# Edits to a minibinder against a Leptospiraceae anti-sigma factor antagonist

The target is an anti-sigma factor antagonist from a Leptospiraceae bacterium.

Target sequence: MVEFEHINHPTHTIIALKGEVDLYGVGDLKKELMKYIEENKDSINSLAIDMSQLKYMDSSGIALMANLQKKVKAQGGKFYLLAVNEDIMNVLRLSALDSFFNIHESADALP

Starting binder sequence: SARELLEKLRTLIQQAAAQPPNTPDMAKVARSFRETLEEVERIKGVGPEMRRALNAVATILKFLLAPN

Here is the predicted structure of the unmutated complex.
């Protein structure tokens, strides 16, 4: 099961994911995150998804991140992924999609 | 080849990410995706890492093409 929480940060909206993201849970996570983004669209200038506490994520989770990026960019915001694990990074590099996302090691590395 | 299919799917992802929904250009991306997916299903001799990559990029594209 996946949970998320808002992490305080002076300039970025940061959502930390906990647990596992897979086909079973990705639908509910999408509903909750899309609702959050829409309800806060006037205050979100940038959104970062922190994956440091995520135990597991499959391709459906990566696909959700792409949906979130498109949504945030359509509102004029910026989107970031934090602490993407090496297994996921290898999949992204093999497909040359590592540059499709804005990836940083942590919130401290955000511009 | 599998590498060529990955590259084609990646290009389609970038096109889908850049397009507003419900446009003729988005319909073209969806058509190209369906054709490419048939090739992904037919390709043989693909190792597990490459199959995982193909499946991942295809899943990303499905999500980008789906209405929100």
């Amino acid at each position: 099961m996946v949970e998320f929480e808002h992490i305080n940060h002076p300039t970025h909206t940061i959502i930390a994911l906990k647990g596992e993201v897979d086909l079973y849970g990705v639908g509910d996570l999408k509903k909750e995150l899309m609702k959050y983004i829409e309800e806060n669209k006037d205050s979100i200038n940038s959104l970062a998804i922190d994956m440091s506490q995520l135990k597991y994520m499959d391709s459906s989770g990566i696909a959700l991140m792409a949906n979130l990026q498109k949504k945030v960019k359509a509102q004029g915001g910026k989107f970031y992924l934090l602490a993407v694990n090496e297994d996921i990074m290898n999949v992204l590099r093999l497909s040359a999609l590592d540059s499709f996302f804005n990836i940083h090691e942590s919130a401290d590395a955000l511009p | 080849s599998a590498r060529e299919l990955l590259e084609k799917l990646r290009t389609l992802i970038q096109q889908a990410a850049a397009q507003p929904p419900n446009t003729p250009d988005m319909a073209k991306v969806a058509r190209s995706f369906r054709e490419t997916l048939e090739e992904v299903e037919r390709i043989k001799g693909v190792g597990p890492e490459m199959r995982r990559a193909l499946n991942a990029v295809a899943t990303i594209l499905k999500f980008l093409l789906a209405p929100n």

All structures and outcomes described here are computed predictions, and none has been tested by experiment.

## 1. Ala56→Ile

Ala56, in the binder's third helix, only grazes target Ser59 and Val91. Changing it to isoleucine decreases predicted affinity, so the starting design remains the running best. Ile56 rests against target Ile62 and Val91, but its rigid, β-branched side chain may fit this helical site poorly.

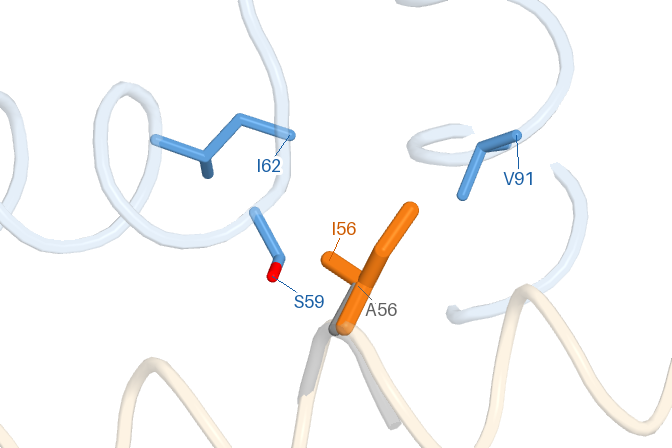
Ala56→Ile near target Ser59, Ile62 and Val91, with the old side chain gray, the new one orange and target residues blue. The close-ups each come from a single predicted structure, whose polar contacts are dashed; the description keeps to bonds found in a majority of the models.

## 2. Ala53→Phe

Binder Ala53, one turn earlier, lies against target Leu94. With phenylalanine there, the binder is predicted to bind about as tightly, and the edit is dropped. Phe53 still meets Leu94, but the pose shifts. Binder Arg10 gains hydrogen bonds to the backbone of target Arg93 and Leu94, perhaps offset by first-helix contacts lost at target Leu97 and Phe100.

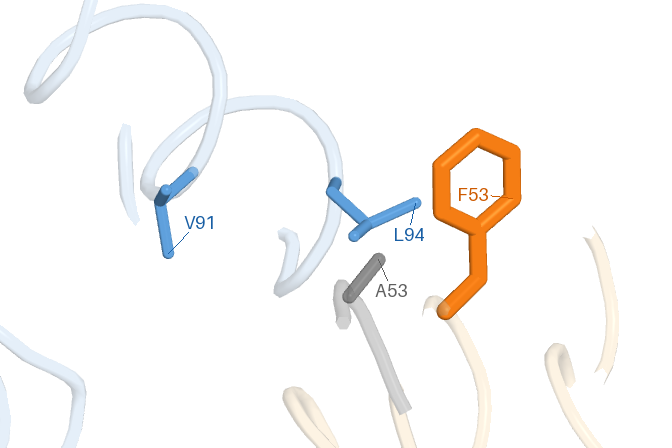
Ala53→Phe beside target Val91 and Leu94.

## 3. Ala53→Leu and Ala56→His

This candidate replaces both alanines, which face target Leu94 and, loosely, Ser59 and Val91. Of the two designs, the better predicted binder is the running best. Leu53 retains the Leu94 contact, His56 hydrogen-bonds to Ser59 and touches Val91, and the pose shifts. Bulk close to the backbone at position 56 may again be unwelcome, though the edits cannot be separated.

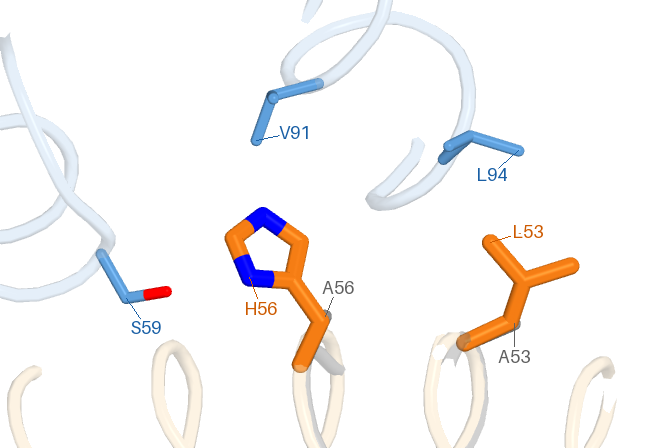
Ala53→Leu and Ala56→His near target Ser59, Val91 and Leu94, with the old binder laid onto the new pose.

## 4. Leu64→Thr

Leu64, late in the binder's third helix, contacts target Ala66. With threonine in place, the binder is predicted to underperform the running best by a wide margin. No reliable pose emerges; threonine is plausibly too short and polar to cover this nonpolar spot.

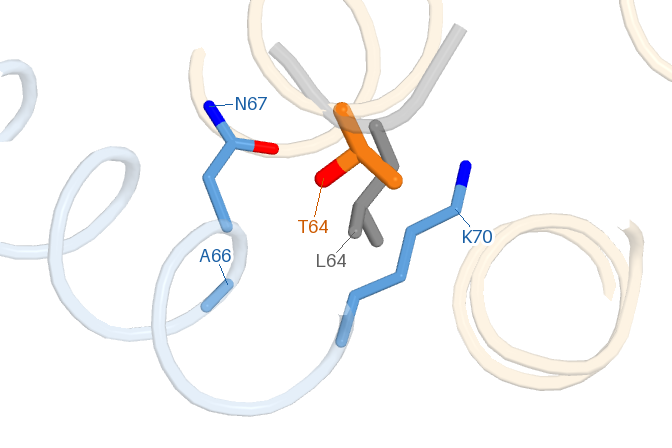
Leu64→Thr with target Ala66, Asn67 and Lys70.

## 5. Leu6→Ala and Ala16→Gln

In the binder's first helix, Leu6 sits against target Leu94 and Ser95, while the Ala16 backbone hydrogen-bonds to target Lys70. Together, the edits greatly decrease predicted affinity. The binder cannot be placed with confidence. Losing leucine's hydrophobic surface is a possible cause, but neither edit is tested alone.

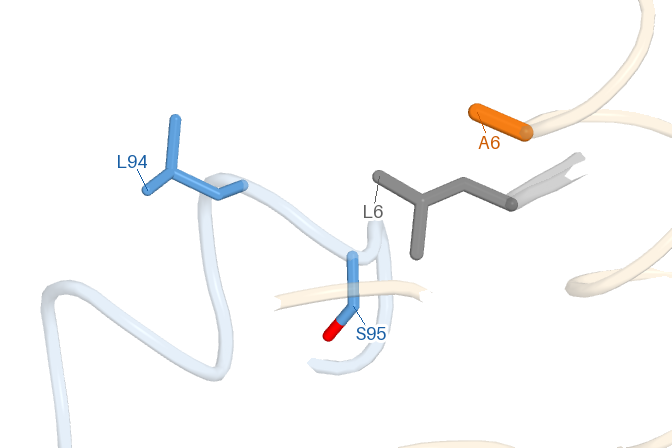
Leu6→Ala with target Leu94 and Ser95.

## 6. Ala53→Lys

Lysine replaces the binder alanine that contacts target Leu94. With this edit, the binder is expected to bind more tightly, and it becomes the running best. Lys53 keeps that contact, and the pose shifts so that binder Arg10 hydrogen-bonds to the backbone of target Arg93 and Leu94. Phenylalanine produces the same gains and losses without benefit, so contacts alone do not explain the result. Lysine may suit a partly exposed site, laying its methylenes on the leucine while its charge stays solvated.

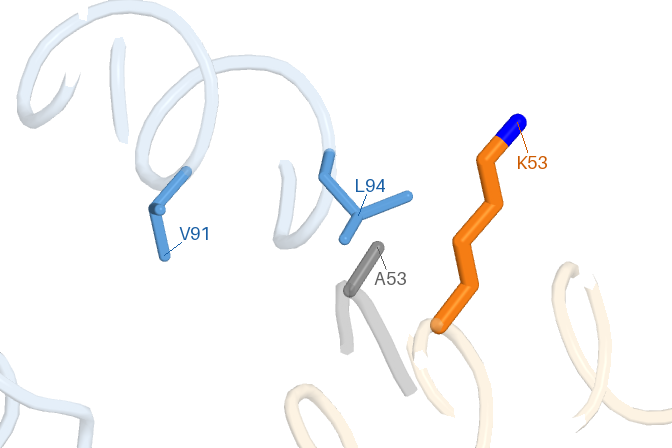
Ala53→Lys beside target Val91 and Leu94.

## 7. Ile13→Leu and Leu64→Lys

In the new pose, binder Ile13 touches target Ser95 and Leu97, and binder Leu64 touches target Ala63. Of the two designs, the running best is by far the better predicted binder. The candidate has no dependable pose. A charge at position 64 may be costly, consistent with the threonine result, although the reshaped residue 13 could contribute.

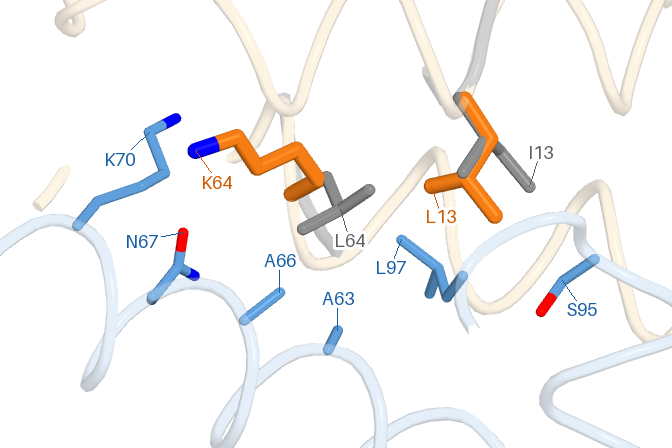
Ile13→Leu and Leu64→Lys laid onto the earlier pose, near target Ala63, Ala66, Ser95 and Leu97.

## 8. Leu6→Phe and Ala17→Gly

Binder Leu6 meets target Leu94, and binder Ala17 meets target Phe100. With both edits, predicted binding falls far below that of the running best. Phe6 still reaches Leu94, but Gly17 scarcely meets Phe100, and the binder loses contacts with target Ser95 and a hydrogen bond to target Ser59. Glycine may weaken the helix, and the larger ring may disturb its seating.

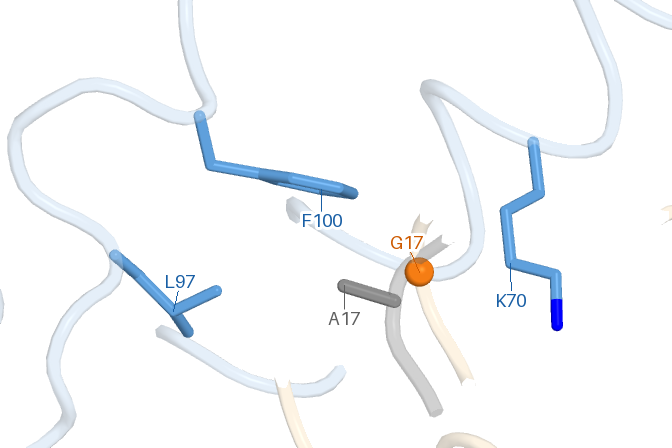
Ala17→Gly with target Lys70, Leu97 and Phe100.

## 9. Val46→Leu

Val46 lies in a binder loop with no lasting target contact. The change to leucine leaves predicted affinity essentially unaltered and is not kept. Leu46 also stays clear of the target, which probably explains the indifference.

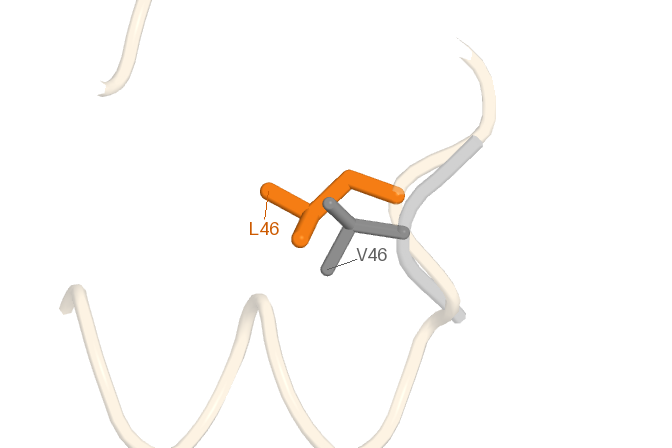
Val46→Leu, with no target residue close enough to draw.

## 10. Arg10→Gln

Binder Arg10 hydrogen-bonds to the backbone of target Arg93 and Leu94 and lies along Ser95 and Ala96. With glutamine, the binder is predicted to bind less tightly. Gln10 keeps only the Leu94 bond and the Ala96 contact, while binder Gln14 gains a bond to the Ala96 backbone. Arginine's reach and charge probably better suit the carbonyls exposed at the end of this target helix.

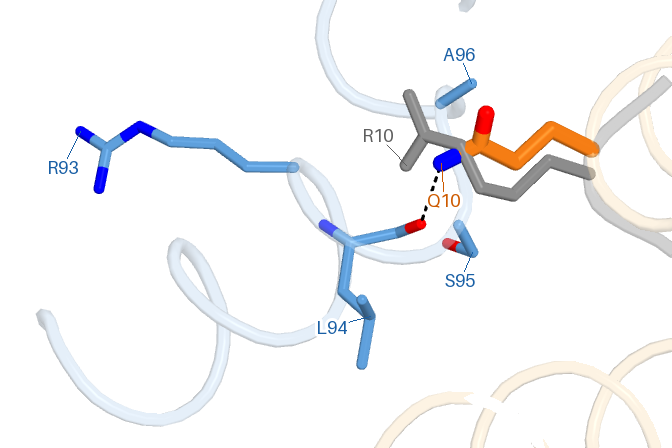
Arg10→Gln beside target Arg93, Leu94, Ser95 and Ala96.

## 11. Ala16→Phe and Ala56→Arg

These binder alanines make backbone hydrogen bonds to target Lys70 and Ser59, respectively. Neither design is clearly the better predicted binder, so the running best stands. Phe16 keeps its bond and leans on Lys70, while Arg56 trades the Ser59 bond for contact with target Val91 and Leu94. Gains and losses may cancel.

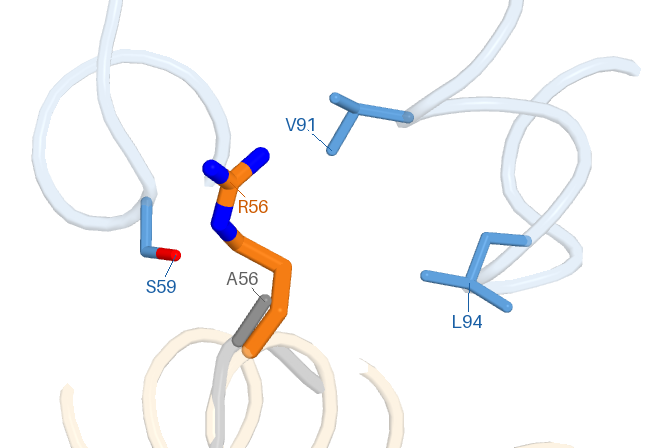
Ala56→Arg near target Ser59, Val91 and Leu94.

## 12. Leu6→Phe and Arg10→Gln

Binder Leu6 touches target Leu94, and binder Arg10 engages target Arg93 through Ala96. With both replaced, the binder is predicted to underperform the running best severely. Phe6 stays on Leu94, and Gln10 again lacks the Arg93 bond. The drop exceeds that for glutamine alone, suggesting that position 6 accommodates an aromatic ring poorly.

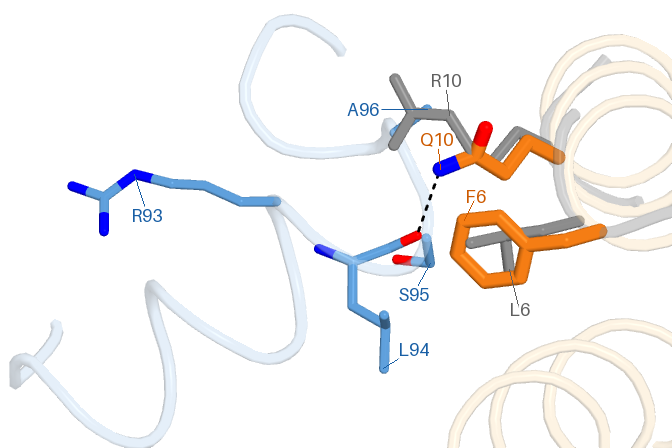
Leu6→Phe and Arg10→Gln with target Arg93 through Ala96.

## 13. Ala16→Leu

Binder Ala16 holds target Lys70 through a backbone hydrogen bond. The change to leucine decreases computed affinity. Leu16 merely brushes Lys70, and the missing bond is the likely cost. Size alone is an unlikely explanation, since phenylalanine preserves that bond.

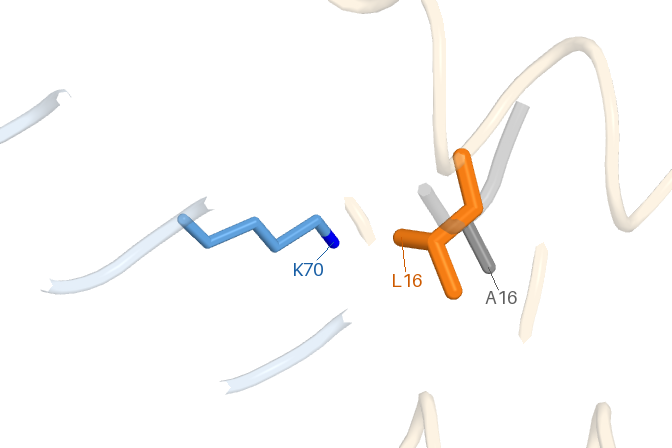
Ala16→Leu beside target Lys70.

## 14. Leu64→Met

Binder Leu64 rests on target Ala63. With methionine, the binder is predicted to bind more tightly, and the edit joins Lys53 in the running best. Met64 spans target Ala63 and Ala66. Its longer, flexible, nonpolar chain probably follows the shallow surface of these small residues more closely.

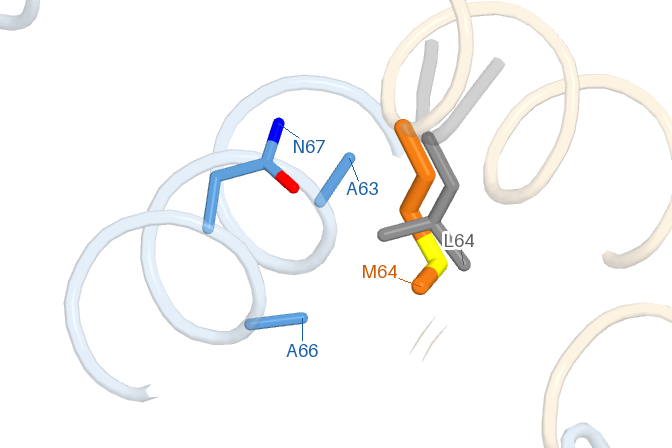
Leu64→Met with target Ala63, Ala66 and Asn67.

## 15. Arg10→Gln

The edit recurs with Met64 present, where binder Arg10 still engages target Arg93 through Ala96. Of the two designs, the running best is the stronger predicted binder. Gln10 again gives up the Arg93 bond and the Ser95 contact, which evidently still seem to matter despite the repacking at position 64.

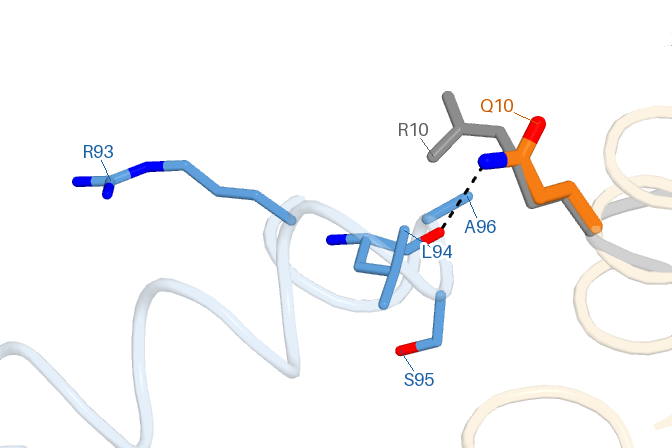
Arg10→Gln near target Arg93, Leu94, Ser95 and Ala96.

## 16. Glu39→Val and Ala56→Lys

Glu39, in the binder's second helix, has no persistent target contact, while the binder's Ala56 backbone bonds to target Ser59. With both edits, the candidate is predicted to outperform the running best, and replaces it. Lys56 keeps the bond and adds contact with target Val91; Val39 remains off the interface. The slender, flexible lysine may fit well here, but no candidate isolates either edit.

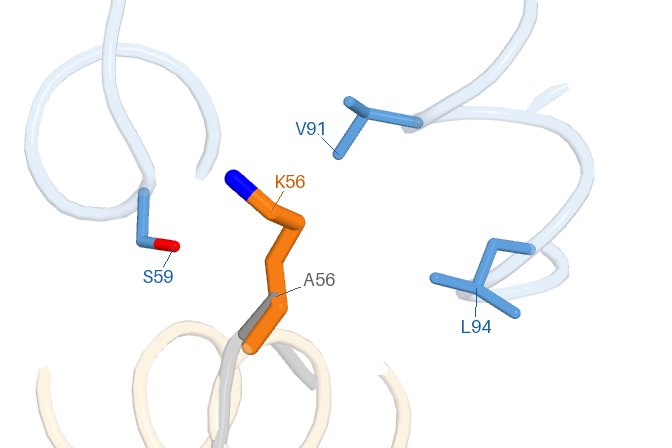
Ala56→Lys near target Ser59, Val91 and Leu94.

## 17. Arg10→Gln and Ala17→Leu

Binder Arg10 runs along target Arg93 through Ala96, and binder Ala17 touches target Phe100. The paired change decreases predicted affinity and is discarded. Leu17 reaches target Lys70 as well as Phe100, but Gln10 lacks the Arg93 bond and binder Lys56 loses target Val91. The missing arginine could account for the decline, leaving leucine's own effect uncertain.

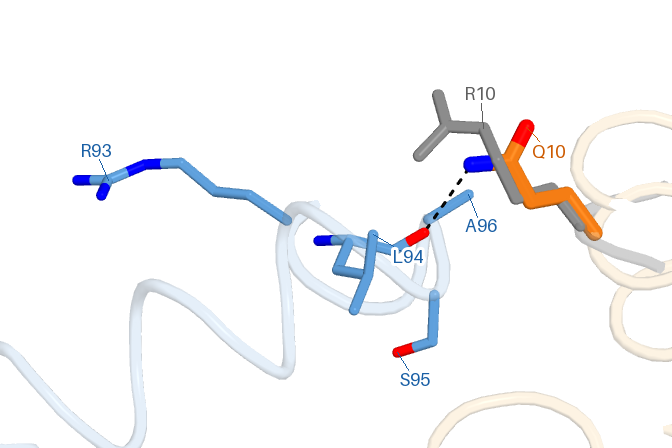
Arg10→Gln with target Arg93 through Ala96.

## The final design and what the target favors

The overall best design carries Glu39→Val, Ala53→Lys, Ala56→Lys and Leu64→Met. It is predicted to bind far better than the starting design, through a confidently modelled interface.

Final binder sequence: SARELLEKLRTLIQQAAAQPPNTPDMAKVARSFRETLEVVERIKGVGPEMRRKLNKVATILKFMLAPN

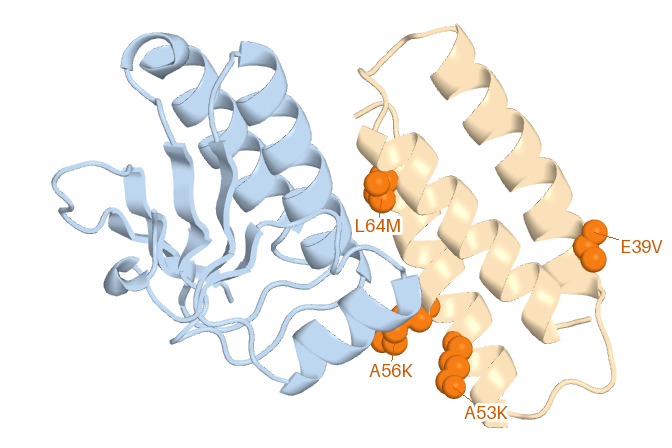
The final complex, with the target pale blue, the binder pale orange and side chains that differ from the start as orange spheres.

The predictions favor an interface carried by the binder's first and third helices. In the first, they favor arginine at position 10, bonding to the backbone of target Arg93 and Leu94, and leucine at 6, against Leu94. Binder Ile13 and Ala17 cover target Leu97 and Phe100, though neither is varied alone, and alanine at 16 preserves the backbone bond to target Lys70.

In the third helix, they favor long, flexible side chains: lysine at 53 over target Leu94, methionine at 64 across target Ala63 and Ala66, and, less certainly, lysine at 56 beside target Val91. They disfavor glutamine at 10, phenylalanine at 6, leucine at 16, isoleucine at 56 and, especially, polar side chains at 64.